Mutations in a minibinder against a phage tail protein

The binder covered a helix near the N-terminus of a phage tail protein, the loop following it, and parts of the adjacent strands. The starting design was a helical minibinder of 66 residues. All structures and binding effects described here were computed, and none was measured.

Target sequence: MSETKINGALVAAYLASSLYPAARTAWEGKAFTPVTGQAWARLTDMPTGREPAAFGGVNPVERTGYLQIDIYHPNNTGAGPILADADKALNFYAPGLGLEYQGQRVHIRKSERSKITPETVWTGLSIHVYYTAWIFPGV

Starting binder: DNFHLSDKEVDEMLAEIDKGMEEVAKLAEKGASNSELFRARVAVLAKFPEKELDELIAQLFGLHHQ

Predicted structure:
């Protein structure tokens, strides 16, 4: 239940950022074929751990992870457009941004980008959106 | 069966959510508070039954039913 709600918060936030529409987004569980000449992104949820609270009355744990947003632009578009999209993502996923889906809160800790990576057809970069959520395992 | 969405149903739900979220982005550009933005995002999603939203999310990530 908590994992679905964490993922729900991440989907809602990504779509709310208006970085790319869902139709130009490669989801982990959905087939996707990029359209030549159109920028697109791939989303991957990367859970990293569960940490006990330092203090707590009810035994919550801090579930950590990051959302990886791989952005791809056609080759031959220069670095400006892909960096503008990276700026948009980094500005949206500011530290302290609070998300919630169906009672599950998710908090953005920080966001950062990779270097630009040229590939055969696409030029890409990755945005890492680090988040935390409090969950109550075993209940 | 009721919990599995066809590819067409997924695409249609996502298109509707995209449309609603574009309107939320306009609120953010006008300086809406985080509380206002949260409520607006909830309203976009509230158009769909919770079970359909949960199934959509599970199908998009493929992580919870494996």
């Amino acid at each position: 239940m908590s994992e679905t709600k964490i993922n729900g918060a991440l989907v809602a936030a990504y779509l709310a950022s208006s970085l790319y529409p869902a139709a130009r987004t490669a989801w982990e569980g959905k087939a996707f074929t990029p359209v030549t000449g159109q920028a697109w992104a791939r989303l991957t949820d990367m859970p990293t751990g569960r940490e006990p609270a330092a203090f707590g009355g009810v035994n919550p744990v801090e579930r950590t992870g990051y959302l990886q947003i791989d952005i791809y632009h056609p080759n031959n578009t220069g670095a400006g457009p892909i960096l503008a999209d990276a700026d948009k993502a980094l500005n949206f996923y500011a530290p302290g941004l609070g998300l919630e889906y169906q009672g599950q809160r998710v908090h953005i800790r920080k966001s950062e980008r990779s270097k630009i990576t040229p590939e055969t057809v696409w030029t890409g970069l990755s945005i890492h959106v680090y988040y935390t959520a409090w969950i109550f395992p075993g209940v | 069966d009721n919990f599995h969405l066809s590819d067409k149903e997924v695409d249609e739900m996502l298109a509707e959510i995209d449309k609603g979220m574009e309107e939320v982005a306009k609120l953010a550009e006008k300086g809406a508070s985080n509380s206002e933005l949260f409520r607006a995002r909830v309203a976009v999603l509230a158009k769909f039954p919770e079970k359909e939203l949960d199934e959509l999310i599970a199908q998009l990530f493929g992580l919870h039913h494996q």

Initially, binder helix 1 lay along target L15, A16, P21, A22 and K30. Helix 2 met target A16, E100 and Y101, while helix 3 reached N7, G8, V11 and the W27–G29 loop segment. Each variant was compared with the baseline, the best design up to that point. All mutations are in the binder.

1. The V10I+N34P+L63Q+H64D mutant showed diminished predicted binding and was discarded. I10 rested against target K30 as valine had, and positions 34 and 64 stayed out of steady contact. Q63 gave up a marginal contact with target N7, and binder L60 left target V11. No single cause could be isolated.

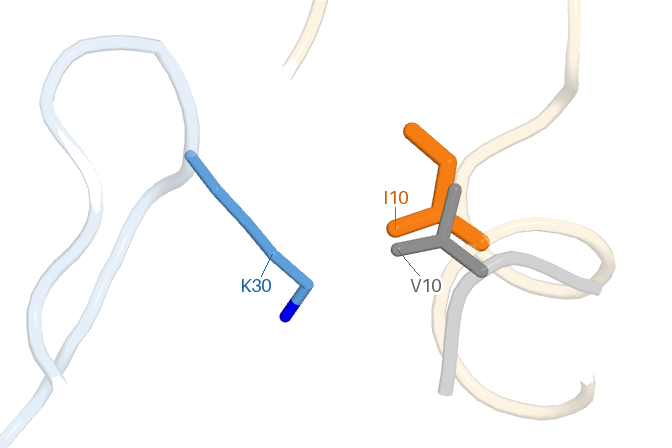
V10I beside target K30, with the old side chain gray, the new one orange and target residues blue, as in all close-ups. These views use one predicted model apiece and draw its polar contacts as dashes; the text follows the consensus of the predictions, so the two can differ.

2. D18E+F61H was predicted to leave the binder about as potent as the baseline, which was retained. E18 kept the hydrogen bond to the backbone of target A22. H61 exchanged phenylalanine's packing against target N7, V11, E28 and D45 for hydrogen bonds to N7 and the E28 backbone, which may have compensated.

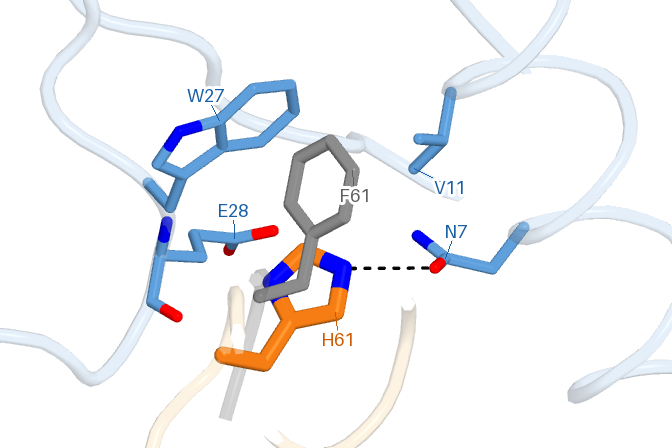
F61H with target N7, V11, W27 and E28, the old binder overlaid on the new pose.

3. Were the binder to take on E50V+L60W, the expected result would be a large loss of binding. No reliable pose emerged, and the pair was dropped. Binder L60 had nestled against target V11 and W27, its backbone hydrogen-bonded to E28 and G29. Tryptophan may have been too bulky there, although E50V also replaced a residue touching target Q102.

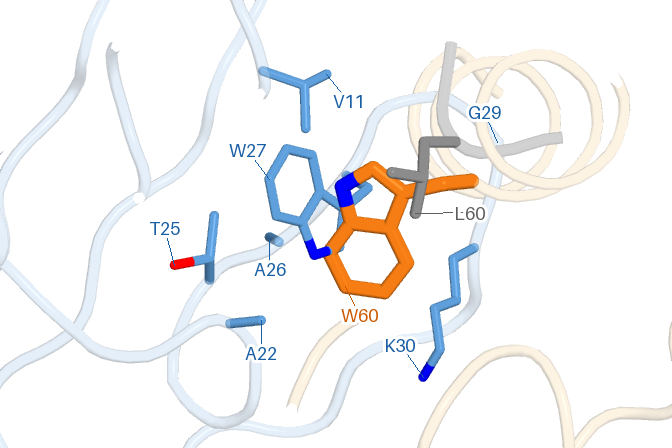
L60W overlaid on the earlier pose, near target V11, A22, W27, G29 and K30.

4. With N34P+E50K, the modelled interaction benefited, and this variant became the baseline. P34 made no steady contact, and K50 only grazed target Q102, where glutamate had packed. Elsewhere, binder D18 gained a hydrogen bond to the target A23 backbone and binder D54 one to Q102, while binder I17 and M21 left target L15. Any benefit was probably indirect.

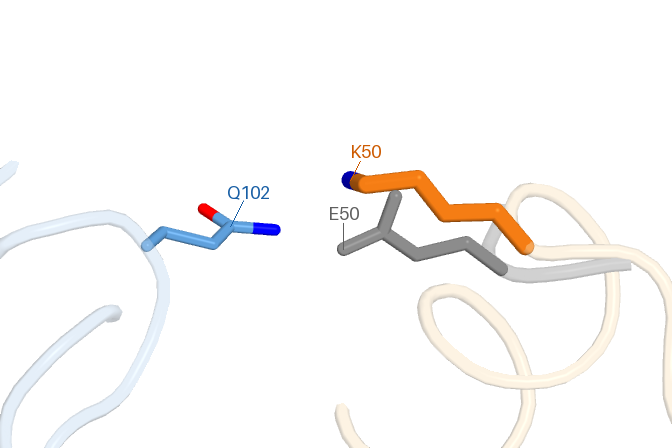
E50K beside target Q102, the old binder overlaid on the new pose.

5. According to the model, D7E+K50E likely diminished binding greatly, so the baseline stood. Position 7 had no steady contact in either form, and E50 regained its packing against target Q102. Binder L60 lost target V11 and binder F61 lost target E28, but these changes hardly explained so large a drop.

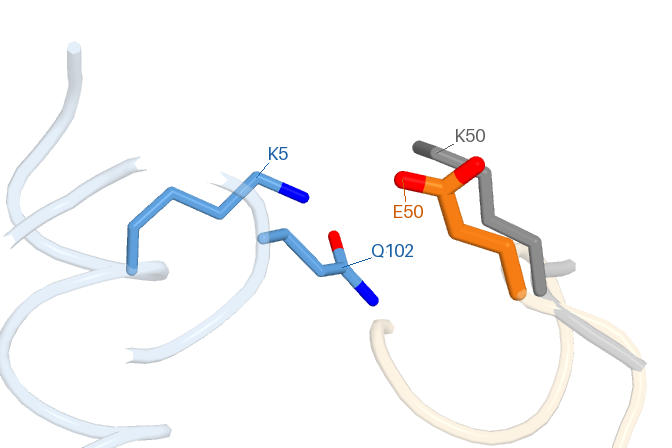
K50E with target K5 and Q102, the old binder overlaid on the new pose.

6. The D11E+L14M+L45I+L60Y mutant had sharply diminished predicted binding, lacked a credible pose and was rejected. It altered the salt bridge to target K30 and three leucines, which had contacted target A22 and K30, L15 and A16, and V11 and W27, respectively. A large aromatic at binder position 60 was again a suspect, though only one of several.

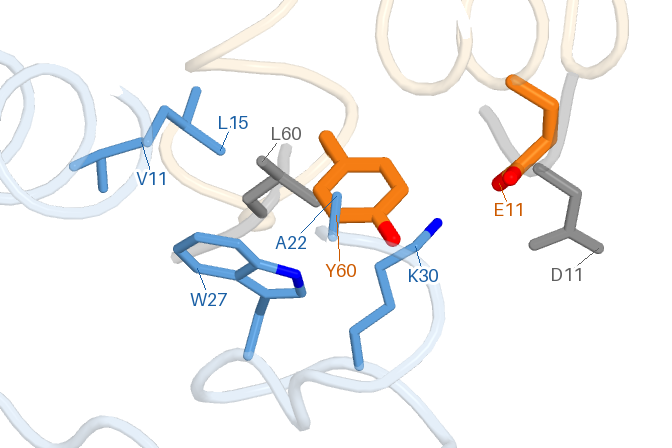
L60Y and D11E among target V11, L15, A22, W27 and K30.

7. D18E+L60Q was computed to render the binder far less potent than the baseline and was not kept. The complex could not be placed with confidence. Since D18E had been tolerated in variant 2, the likelier cause was the polar glutamine, a poor substitute for leucine against nonpolar target V11 and W27.

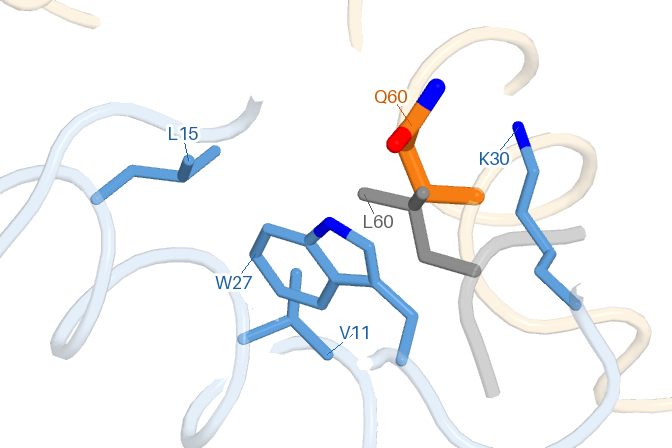
L60Q near target V11, L15, W27 and K30.

8. Adopting D11E+L63H would be expected to cost much of the binding, and the baseline was unchanged. E11 preserved the salt bridge with target K30. H63, however, merely brushed target N7, whereas leucine had packed against T4 and N7, and binder L60 lost target V11. Weaker nonpolar packing here may have contributed.

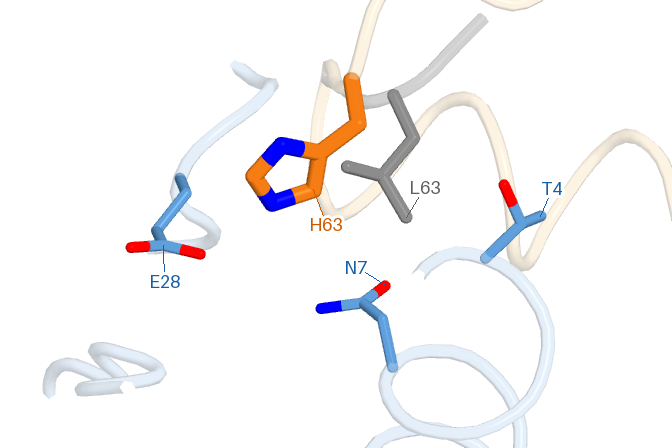
L63H near target T4, N7 and E28.

9. In the R41Y+D54E variant, the predicted interaction benefited greatly, and both mutations were carried forward. Y41 covered target L15 and A16, where arginine had reached only A16, and an uncharged ring plausibly suited that nonpolar patch. E54 lost aspartate's hydrogen bonds to target Y101 and Q102. The pose also shifted, bringing binder P34 onto target F92, so credit could not be assigned to either mutation.

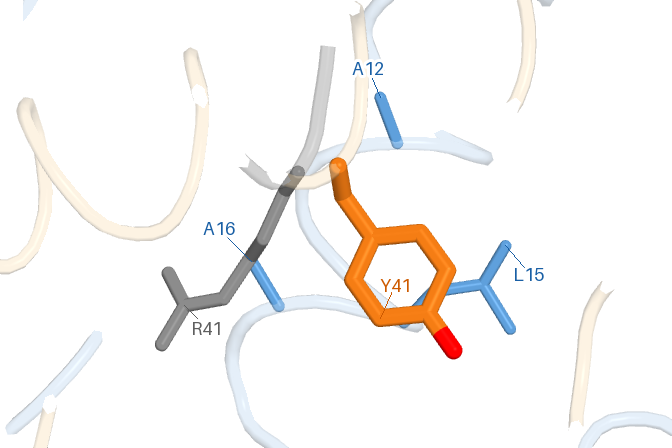
R41Y against target A12, L15 and A16, the old binder overlaid on the new pose.

10. The model suggested that M21F+F61Y severely diminished binding. No dependable pose was found, and neither mutation was kept. Binder M21 had lain against target S18, Y20 and P21, and binder F61 against N7, V11 and D45. A rigid ring at the first site or an added hydroxyl at the second may have fitted poorly.

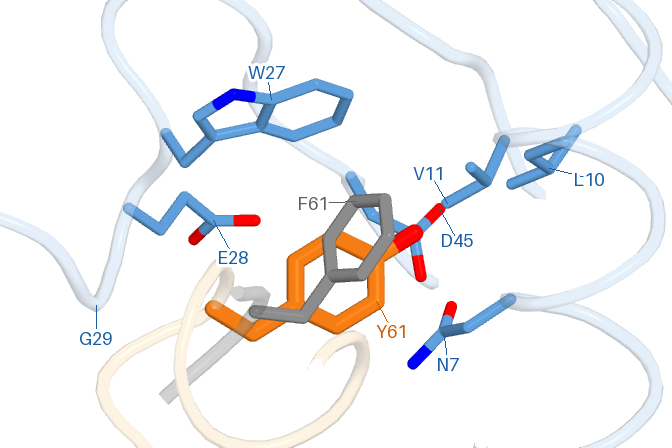
F61Y overlaid on the earlier pose, among target N7, V11, W27, E28 and D45.

11. For the D11S+I57A mutant, predicted binding fell steeply and the pose became uncertain, so the baseline remained. Serine could not form the salt bridge with target K30. Alanine presumably left a gap where isoleucine had filled the space between target N7, G8 and Y101.

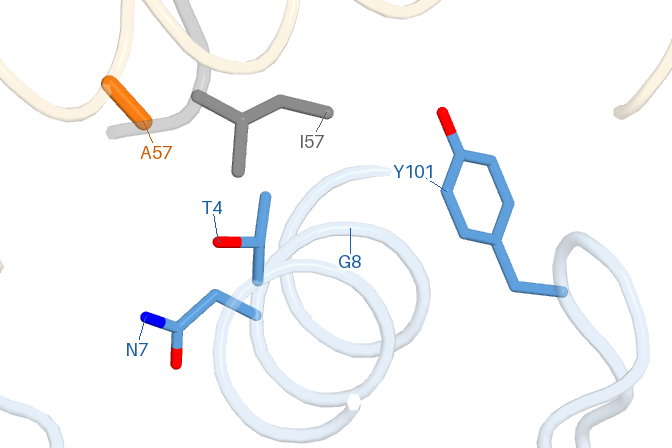
I57A overlaid on the earlier pose, with target T4, N7, G8 and Y101.

12. N2H+L37A+Y41A+K50E appeared in the model to make the binder more potent, and this became the baseline. Positions 2 and 50 made no steady contact, and A37 lost most of leucine's contact with target F92. A41 sat against target A12 and A16, while binder M21 and L45 took up L15, which tyrosine had covered. A smaller residue may have let the helices seat closely, although none of the mutations was isolated.

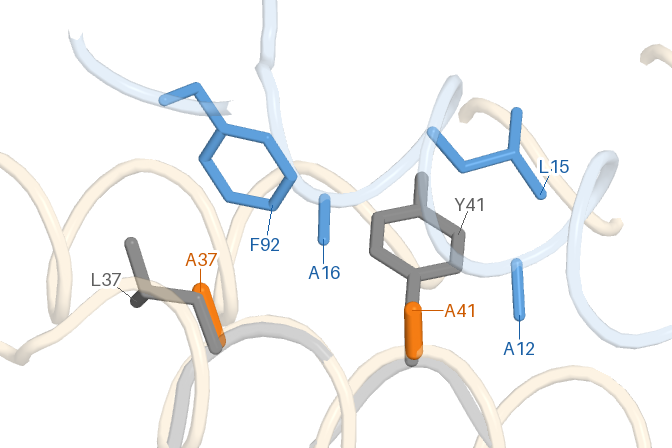
Y41A and L37A facing target A12, L15, A16 and F92.

13. Were D11N+G62R introduced, essentially no change in binding would be expected, and the baseline was kept. N11 replaced the salt bridge to target K30 with a hydrogen bond. R62 lay along target E28 and G29 and bonded to the E28 backbone, where glycine had hardly reached the target. Either the charge at position 11 was dispensable or the two changes offset each other.

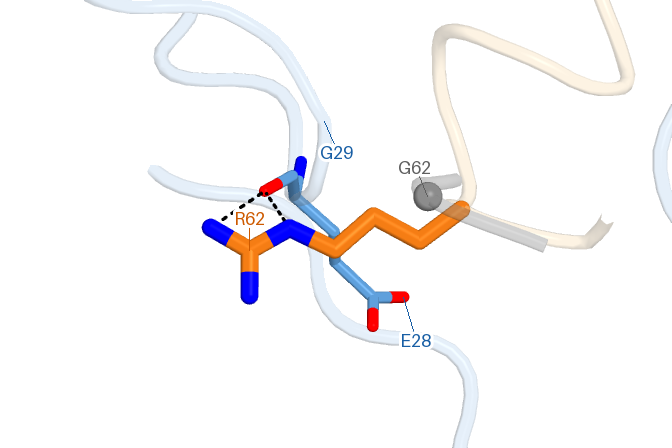
G62R beside target E28 and G29.

14. With A41K+L45F, the computed interaction suffered badly, no trustworthy pose remained, and the variant was discarded. Binder A41 and L45 had fitted against target A12, L15 and A16. Enlarging both may have crowded this surface, though arginine and tyrosine had earlier been accommodated at position 41, so its size alone was an insufficient explanation.

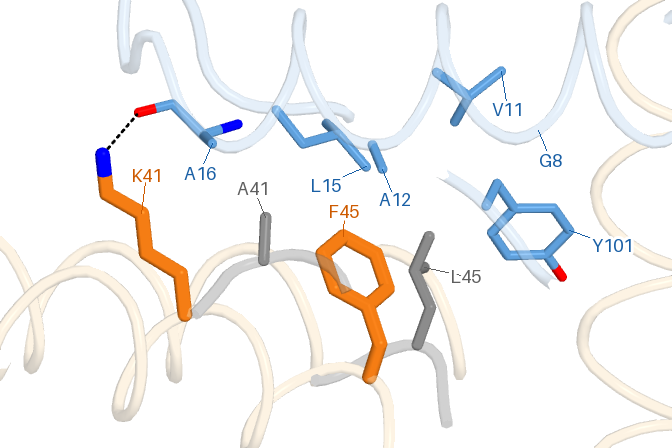
L45F and A41K near target G8, V11, A12, L15, A16 and Y101.

15. By the model's account, V10E+S35A likely had little effect on binding, and it was not adopted. E10 kept valine's contact with target K30 and added a salt bridge, perhaps of little value because binder D11 already paired with that lysine. Position 35 remained at the fringe, near target L97.

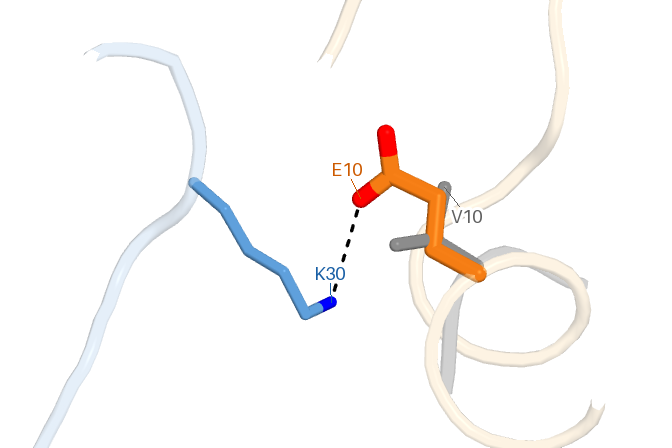
V10E beside target K30.

16. The V10I+K30Q+E54D+E55Q mutant preserved predicted binding without displacing the baseline. I10 again rested on target K30. The binder's own positions 30 and 55 made no steady contact, and D54 only skimmed target T4 and Q102, consistent with a neutral result.

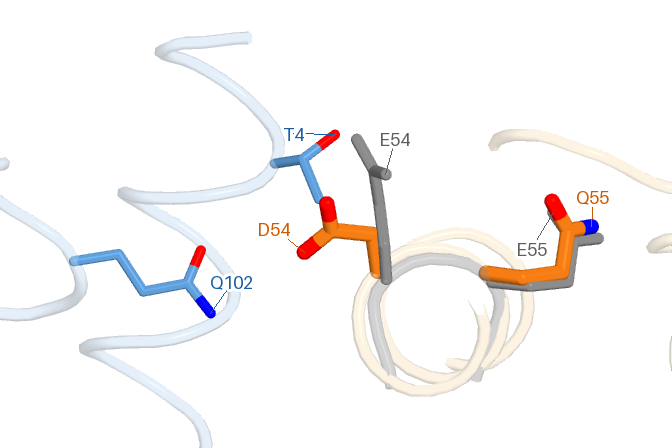
E54D and E55Q near target T4 and Q102.

17. L60I+F61L was predicted to leave the binder about equally potent, so the baseline stood. I60 retained the packing against target W27 and the backbone bonds to E28 and G29. L61 held target N7 and V11 but lost D45. Aliphatic side chains of moderate size apparently sufficed at both positions.

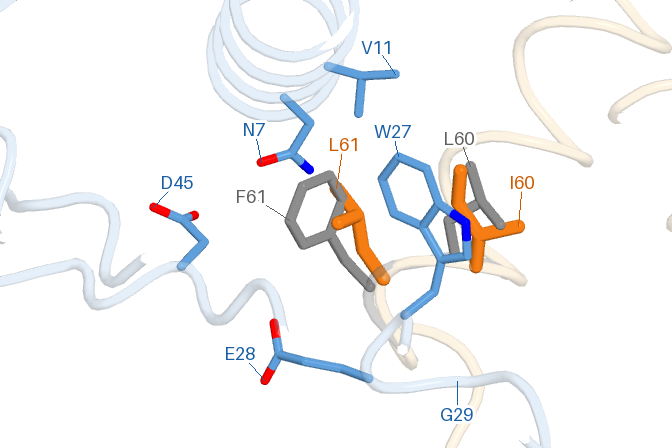
F61L and L60I among target N7, V11, W27, E28, G29 and D45.

18. Taking on D18E+M21E+S35K+F61Y would be expected to weaken binding, and the set was rejected. E18 lost its contacts with target A22, as did binder L14. E21 bonded to the A22 backbone instead, but placed a charge beside nonpolar target L15, a possible penalty. K35 stayed peripheral, and Y61 kept phenylalanine's contacts.

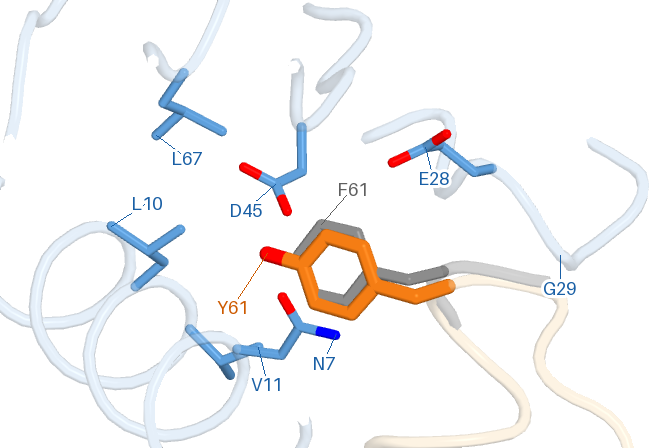
F61Y among target N7, L10, V11, E28, G29, D45 and L67.

19. With A37L+E54D, the modelled interaction was essentially unaffected, and the baseline was retained. L37 restored packing against target F92, and D54 touched T4 and Q102 only lightly. These reversions suggested that neither A37 nor E54 was essential in this background.

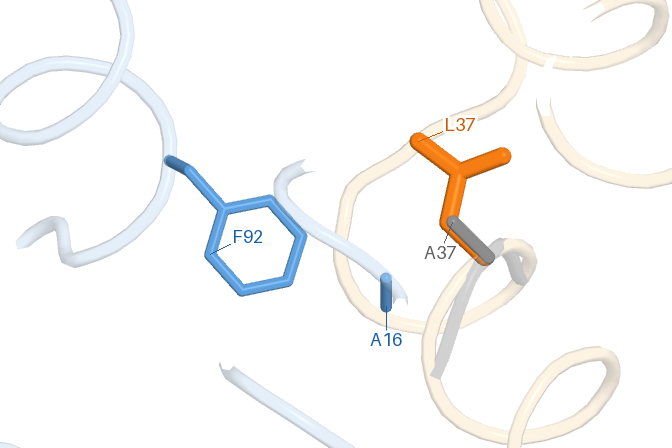
A37L beside target A16 and F92.

The best design was variant 12, which differed from the start by N2H+N34P+L37A+R41A+D54E. It had a confidently modelled interface and far better predicted binding than the starting binder.

Final binder: DHFHLSDKEVDEMLAEIDKGMEEVAKLAEKGASPSEAFRAAVAVLAKFPEKELEELIAQLFGLHHQ

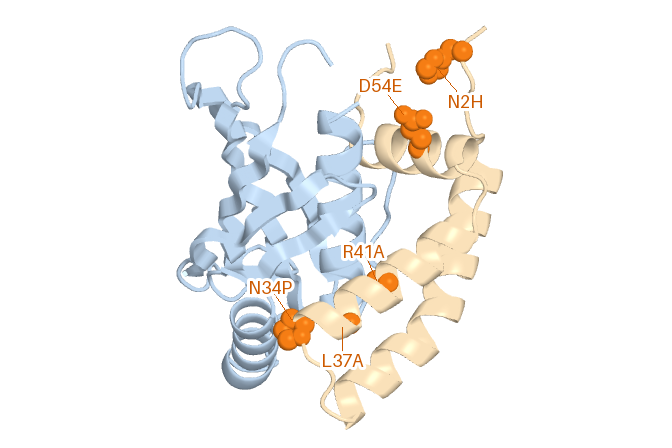
The final complex, with the target pale blue, the binder pale orange and side chains differing from the start as orange spheres.

Overall, the predictions favored close nonpolar packing along the target helix. Binder F38, A41 and L45 surrounded target A12, I17 and M21 covered L15, and I57 lay over N7 and G8. Binder V42 and I57 met target Y101, and P34 met F92 and L97. Uncharged residues at position 41 accompanied two of the gains, with alanine in the best design.

At the target loop, the predictions favored leucine or isoleucine at binder position 60, against W27, with backbone bonds to E28 and G29. Position 61 accepted phenylalanine, leucine or histidine beside target N7. Binder D18 bonded to the target A22 and A23 backbone, and aspartate or asparagine at position 11 served target K30, where a second salt bridge brought no evident gain.

The substitutions to avoid, all inferred from combined mutations, were aromatic or polar residues at binder position 60, alanine at 57, polar residues at 63, and A41K together with L45F. Both variants that changed M21 alongside F61Y were also predicted to bind less well.